The target is a DNA-packaging protein from Bacillota.

Target sequence: MLGKIKLDLRIAHGAMDSDIQDNIDACLSDLARVGVVLIENADPLIVKAVKLYCRWQYNFENQADRYMKAYMSLRDALSLCGDYKGED

Starting antibody Fv, with heavy (HC) and light (LC) chains each numbered sequentially: VH: QVQLVQSGAEVKKPGASVKVSCKASGYTFTNFWMNWVRQAPRQGLEWMGMIFPGSGDTRYAQKFKDRVTMTRDTSTSTVYMELSSLRSEDTAVYYCARPSYDRGINTGLKYWGQGTLVTVSS VL: DIVMTQTPLSLSVTPGQPASISCRSSESLLNLFGRLALYWYLHKPGQPPQLLIYLASNRASGVPDRFSGSGSGTDFTLKISRVEAEDVGVYYCMQGLQTPFTFGGGTKVEIK

The two are predicted to dock like this:
Amino acid sequence: MLGKIKLDLRIAHGAMDSDIQDNIDACLSDLARVGVVLIENADPLIVKAVKLYCRWQYNFENQADRYMKAYMSLRDALSLCGDYKGED
Amino acid sequence: QVQLVQSGAEVKKPGASVKVSCKASGYTFTNFWMNWVRQAPRQGLEWMGMIFPGSGDTRYAQKFKDRVTMTRDTSTSTVYMELSSLRSEDTAVYYCARPSYDRGINTGLKYWGQGTLVTVSS
Amino acid sequence: DIVMTQTPLSLSVTPGQPASISCRSSESLLNLFGRLALYWYLHKPGQPPQLLIYLASNRASGVPDRFSGSGSGTDFTLKISRVEAEDVGVYYCMQGLQTPFTFGGGTKVEIK
């Protein structure tokens, strides 16, 4: 996950790795808050959600508001599907 | 045997508040959104909002957002819907409803409480 | 909000005859997984709503096979092949694609 997010943010150095990992963890926690808990490694929609979240947090290309809205829209859509729901 | 059992009928005056309960049993309470749907006399069904009991996160229809509060008590597996500043138009039967899932597929609101009649009259 | 338009407002049907109810959404109901988030309910007086059809075309458990659903994108149909006395009530379509969830205005089905 960290490597994919660094590539997406165009960050090649390691100086921000701890902060980016904290934001990855925060995103996954926010998904869990709305019932999105079955997170498989490299799932494309989960990776997309984390990319949008981190672009928002780092104000990527000065478009933070756009990425915030896109993240929230994707998160809310995922919360309505059963595909990421834990065992009943 | 999923069961949703609601509190009894209520009579209220305009301007009051009402708090309807929905006690869940037969499943893991914290894992499913709980919806609230009402029907006023001679009206259609109307979705009011939902709560995720695992986190307490809520989503409300815009029409009700300023007057409705949904809460839960995980120790009693109970969801509450409170509607404030009641008007005569709020006279309705109020239902709690839970979605069903089959192999990750959302199969709709399968489980419903028995309904709670709230009458708002002067 | 997604507007659900349901027609007709009422049907009066001779027992044993077919009935057809139409539902149209203001936006496509196709979700992230290629499923149509359209649901049909029957509401009889004194009872909670009963789920009949999920994801446009799938019968819920215990629903007789005389009920069928179809549709695509924004246009949906519920059919009852032979209406029986127990089918009397108000039928609603609902979109479950995004909040707020919204219902059609309802179709009252009566026996002649």

All structures and outcomes here are computer predictions, and none was measured in a lab.

What happens with HC Y101Q/G104T and LC F33Y? Computed binding drops sharply. In the parent sequence, HC Tyr101 rests against target Gly82 and Lys85, HC Gly104 forms backbone hydrogen bonds with target Gly82 and Asp83, and LC Phe33 covers target Cys81, Asp83 and Tyr84. Threonine may crowd that close backbone approach, but the variant has no reliable pose to check.

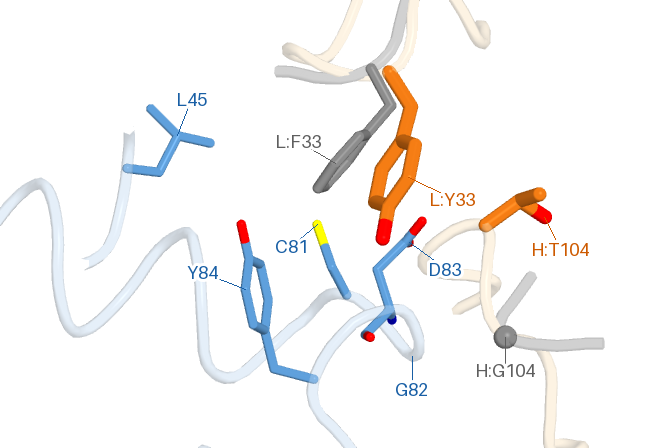
LC F33Y and HC G104T overlaid on the parent pose, with old side chains gray, new ones orange, and target residues, including Gly82 and Asp83, blue. These views use one predicted model apiece and draw its polar contacts as dashes; the text goes by what most predictions agree on, which may be fewer bonds.

How does HC D57N with LC F33P/F101M fare? It sends computed binding far down. Asparagine lacks the charge behind HC Asp57's salt bridge to target Arg33. The LC also loses aromatic rings, including that of Phe101, which lay against target Leu80. Any of these losses could matter.

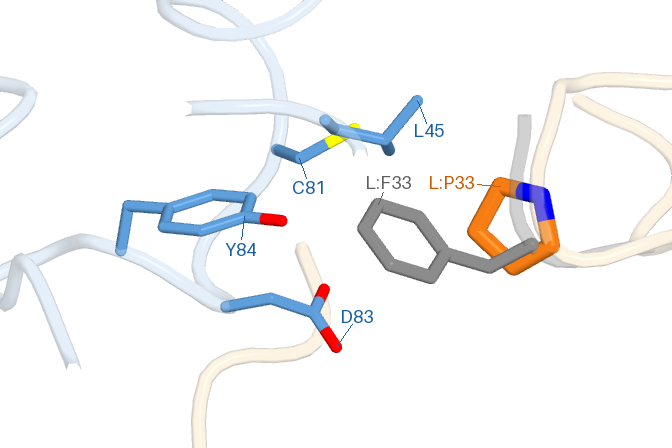
LC F33P overlaid on the parent pose near target Cys81, Asp83 and Tyr84.

What do the leucines of HC W33L/R59L and LC R35L do? Computed binding falls steeply. HC Trp33 sat against target Val34, while HC Arg59 made a salt bridge to target Asp76 and a hydrogen bond to Ser79, neither of which a leucine side chain can supply. LC Arg35 only grazed target Asp83.

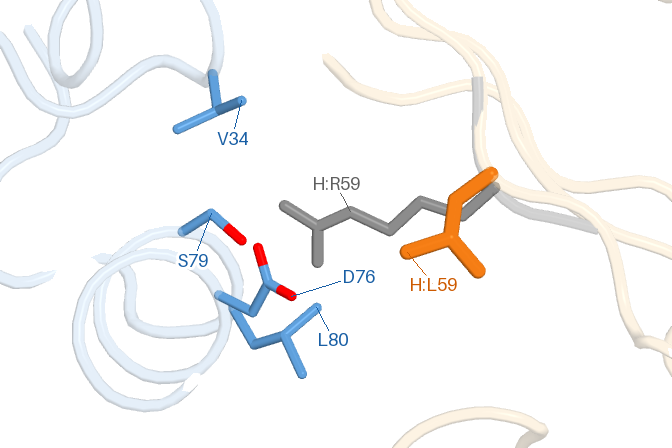
HC R59L overlaid on the parent pose near target Asp76 and Ser79.

What about HC F32S with LC F33I/R35Y? The result is a large fall in computed binding. HC Phe32 lay along target Lys85 and Asp88, and serine is probably too small to cover that stretch. Its effect cannot be separated from the LC edits beside target Asp83.

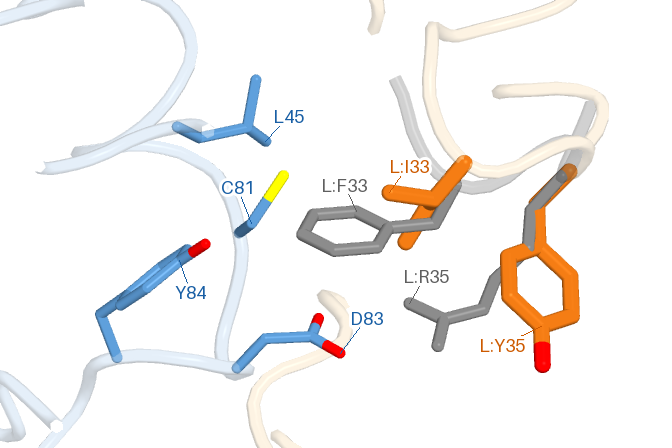
LC F33I/R35Y overlaid on the parent pose near target Asp83 and Tyr84.

Where do HC G54Y/Y101R and LC Q98I take computed binding? Far down. HC Gly54 had no lasting target contact and LC Gln98 only brushed target Leu80, so the clearest contact at stake is HC Tyr101's with target Gly82 and Lys85. With no dependable pose for the variant, the cause stays open.

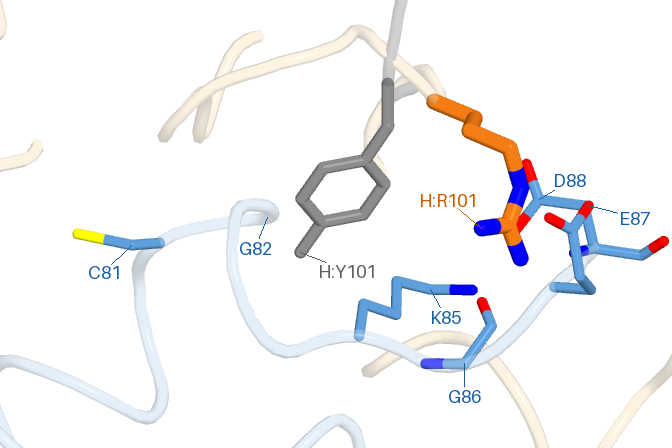
HC Y101R overlaid on the parent pose near target Gly82, Lys85 and Gly86.

What comes of HC D57N with LC F33L/F101A? Computed binding goes down heavily. The charge facing target Arg33 is again removed, and alanine offers target Leu80 much less hydrophobic surface than LC Phe101 did. Both are plausible costs.

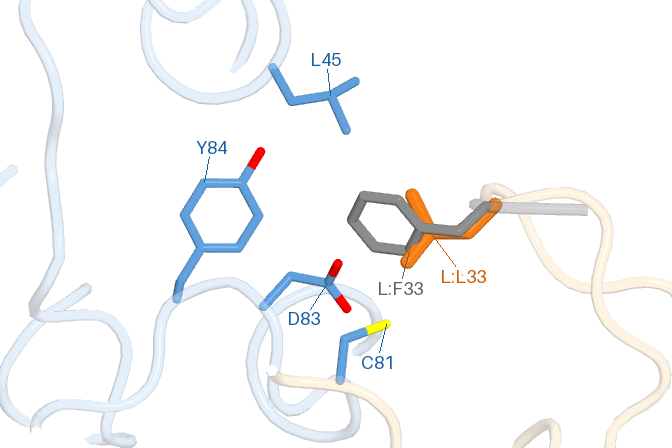
LC F33L overlaid on the parent pose near target Cys81, Asp83 and Tyr84.

How do HC D57Y/Y101T and LC R35Y play out? This round lowers computed binding greatly. Tyrosine cannot replace HC Asp57's salt bridge to target Arg33, and threonine has less reach toward target Lys85 than HC Tyr101. The starting design remains the parent sequence.

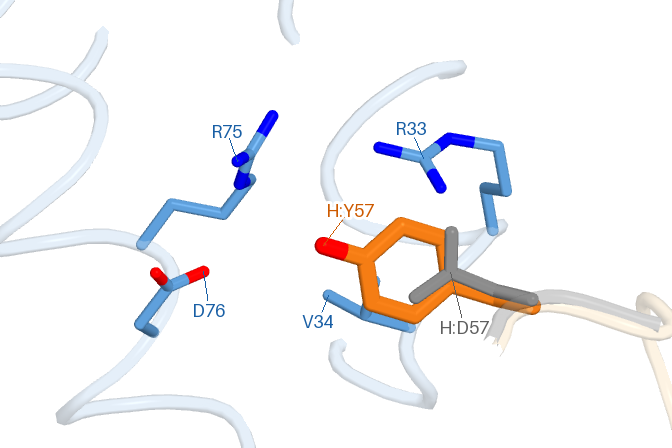
HC D57Y overlaid on the parent pose near target Arg33 and Val34.

What follows from HC Y101L/N106Y with LC F33K? A steep decline in computed binding. HC Asn106 hydrogen-bonded to the backbone of target Leu80, a spot where tyrosine may not fit. The other edits remove rings that lay against the target between Cys81 and Lys85.

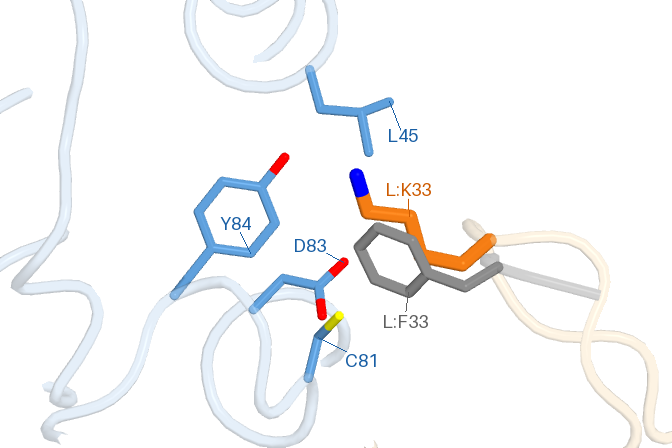
LC F33K beside target Leu45, Cys81, Asp83 and Tyr84.

What happens with HC D102R and LC F33V/G96D? Computed binding goes up, and this becomes the parent sequence. The contacts do not readily explain why. HC residue 102 makes no lasting contact before or after, LC residue 96 still just brushes target Leu80, and LC Val33 only grazes target Leu45, Asp83 and Tyr84, a looser fit than phenylalanine's. Elsewhere, HC Trp33 gains a hydrogen bond to the backbone of target Val34, while HC Gly104 loses its bond to target Gly82.

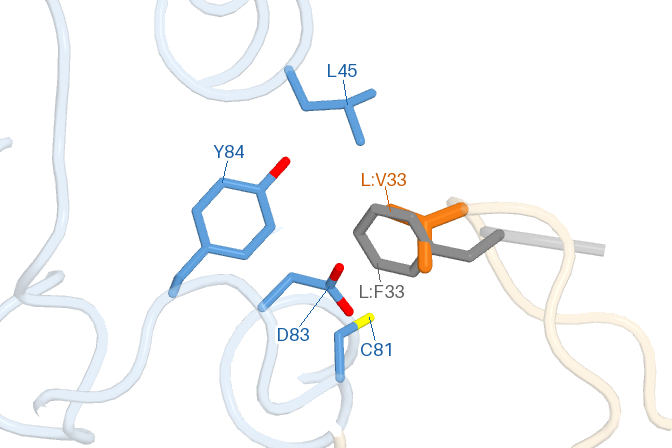
LC F33V beside target Leu45, Cys81, Asp83 and Tyr84.

And HC P99L/Y101R/T107I? Computed binding rises, and these edits join the parent sequence. HC Arg101 keeps tyrosine's contacts with target Gly82 and Lys85 and adds a hydrogen bond to the backbone of Gly86, plausibly because it is long and tipped with hydrogen-bond donors. HC Leu99 now lightly touches target Leu80, while HC residue 107 still has no stable contact.

The surroundings shift too. HC Trp33 moves its hydrogen bond from the backbone of target Val34 to that of Ser79, HC Asn106 adds one to the backbone of target Gly82, and LC Leu32 reaches target Leu78. No single edit can take the credit, especially since HC Y101R also appeared in the much weaker variant of round five.

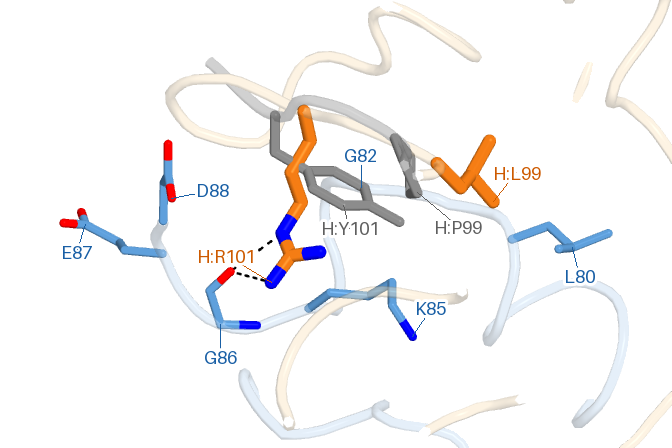
HC P99L/Y101R beside target Leu80, Gly82, Lys85 and Gly86.

What do the aromatic edits HC W33Y/F52Y/N106F do? They pull computed binding far below that of the parent sequence. Phenylalanine's side chain cannot make HC Asn106's hydrogen bonds to the backbone of target Leu80 and Gly82. The other edits reshape the rings around target Val34, which may also hurt.

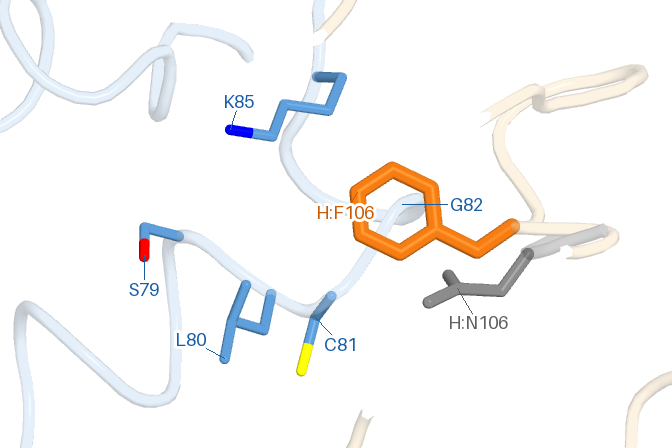
HC N106F beside target Leu80, Cys81 and Gly82.

How about HC N31D/R59N with LC N31R? Computed binding falls a long way. HC Asn31 only skimmed target Lys85 and Glu87, as LC Asn31 did target Cys81. The more obvious suspect is the loss of HC Arg59, since short, neutral asparagine cannot form its salt bridge with target Asp76.

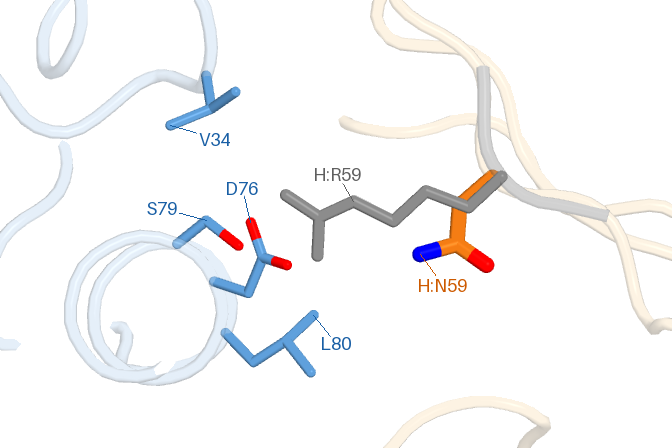
HC R59N overlaid on the parent pose near target Asp76 and Ser79.

What is the effect of HC R101H/G104N with LC V33Y? A large drop in computed binding. HC His101 still lies against target Gly82 and Lys85 but lacks the hydrogen bond to Gly86. HC Asn104 touches target Asp83 without glycine's backbone bond.

Meanwhile, LC Tyr33 covers target Cys81, Asp83 and Tyr84 and hydrogen-bonds to Tyr84, where the parent's valine rested on Asp83. HC Thr28 and Asn31 also gain hydrogen bonds, to target Asp88 and Glu87 respectively. The lost bonds may matter more than all these additions.

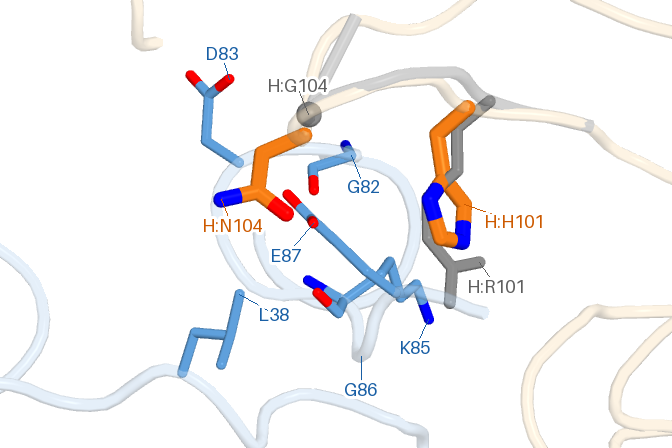
HC R101H/G104N beside target Gly82, Asp83, Lys85 and Gly86.

Where do the hydrophobic edits HC R101F and LC V33L/D96L lead? Computed binding goes down sharply. Phenylalanine has no side-chain donor to replace HC Arg101's bond to target Gly86. The LC edits, beside target Asp83 and Leu80, may contribute, but the variant cannot be placed reliably.

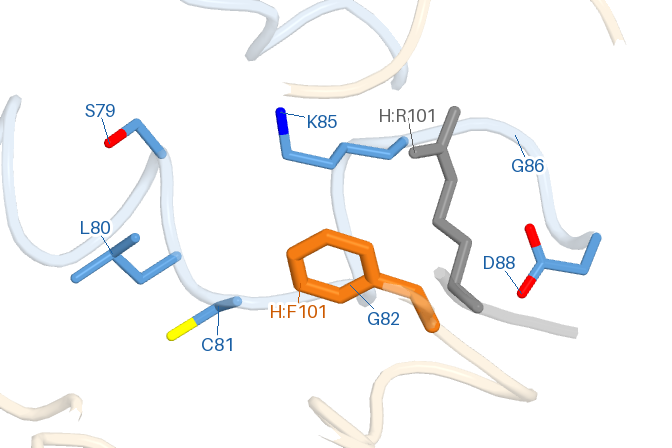
HC R101F beside target Gly82, Lys85 and Gly86.

What does HC G104H with LC L32S/V33N bring? Much lower computed binding. Histidine may obstruct the backbone pairing of HC Gly104 with target Asp83, which LC Val33 also contacted. Serine gives up the hydrophobic bulk that LC Leu32 set against target Leu45, Ala77 and Leu78.

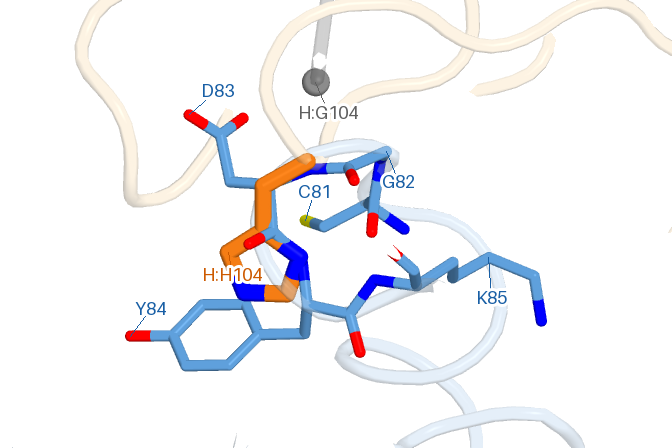
HC G104H overlaid on the parent pose near target Gly82 and Asp83.

How does HC W33L/D57L/R59W turn out? Computed binding plunges, and the parent sequence stays. The edits remove the charged partners of target Arg33 and Asp76, along with the tryptophan that met target Val34 and Ser79. Hydrophobic side chains probably suit those target charges poorly.

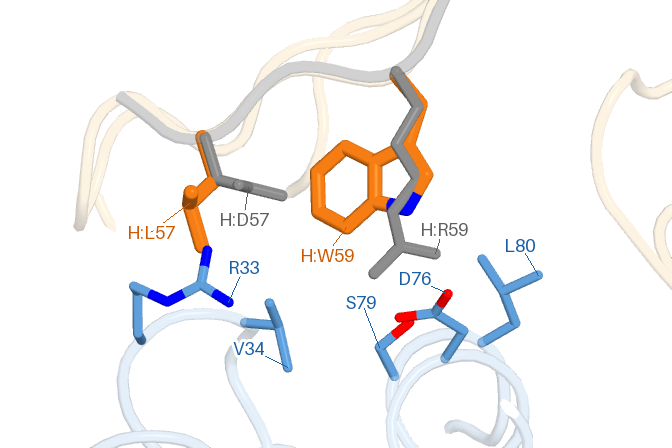
HC D57L/R59W overlaid on the parent pose near target Arg33 and Asp76.

The best design comes from round ten and carries HC P99L/Y101R/D102R/T107I and LC F33V/G96D. Its computed binding is far above the start's, and its predicted interface is moderately confident.

Final sequence: VH: QVQLVQSGAEVKKPGASVKVSCKASGYTFTNFWMNWVRQAPRQGLEWMGMIFPGSGDTRYAQKFKDRVTMTRDTSTSTVYMELSSLRSEDTAVYYCARLSRRRGINIGLKYWGQGTLVTVSS VL: DIVMTQTPLSLSVTPGQPASISCRSSESLLNLVGRLALYWYLHKPGQPPQLLIYLASNRASGVPDRFSGSGSGTDFTLKISRVEAEDVGVYYCMQDLQTPFTFGGGTKVEIK

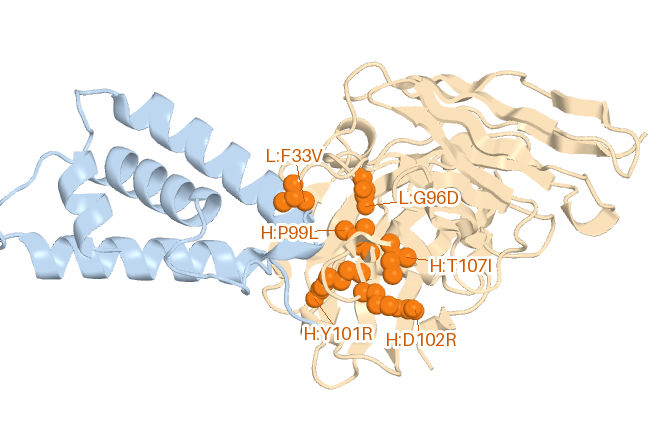
The final complex, with the target pale blue, the binder pale orange and side chains that differ from the start as orange spheres.

The predictions favor a binder that hydrogen-bonds to the target's backbone between Ser79 and Gly86. Here that means tryptophan at HC 33, a long donor such as arginine at HC 101, glycine at HC 104 and a compact amide at HC 106. They also favor matched charges: HC Asp57 with target Arg33, HC Arg59 with target Asp76 and, in the final model, LC Arg35 with target Asp83. Hydrophobic contacts complete the site, with HC Trp33 and Phe52 on target Val34, HC Met50 and LC Phe101 on target Leu80, and LC Leu32 on target Leu45, Ala77 and Leu78. HC Phe32 rests against target Asp88, while a ring at LC 33 appears dispensable.

The predictions argue against neutralizing those charges, adding bulk at HC 104, putting rings at HC 106 or shrinking LC Leu32 and Phe101. Because the edits always came in groups, each of these preferences is an inference.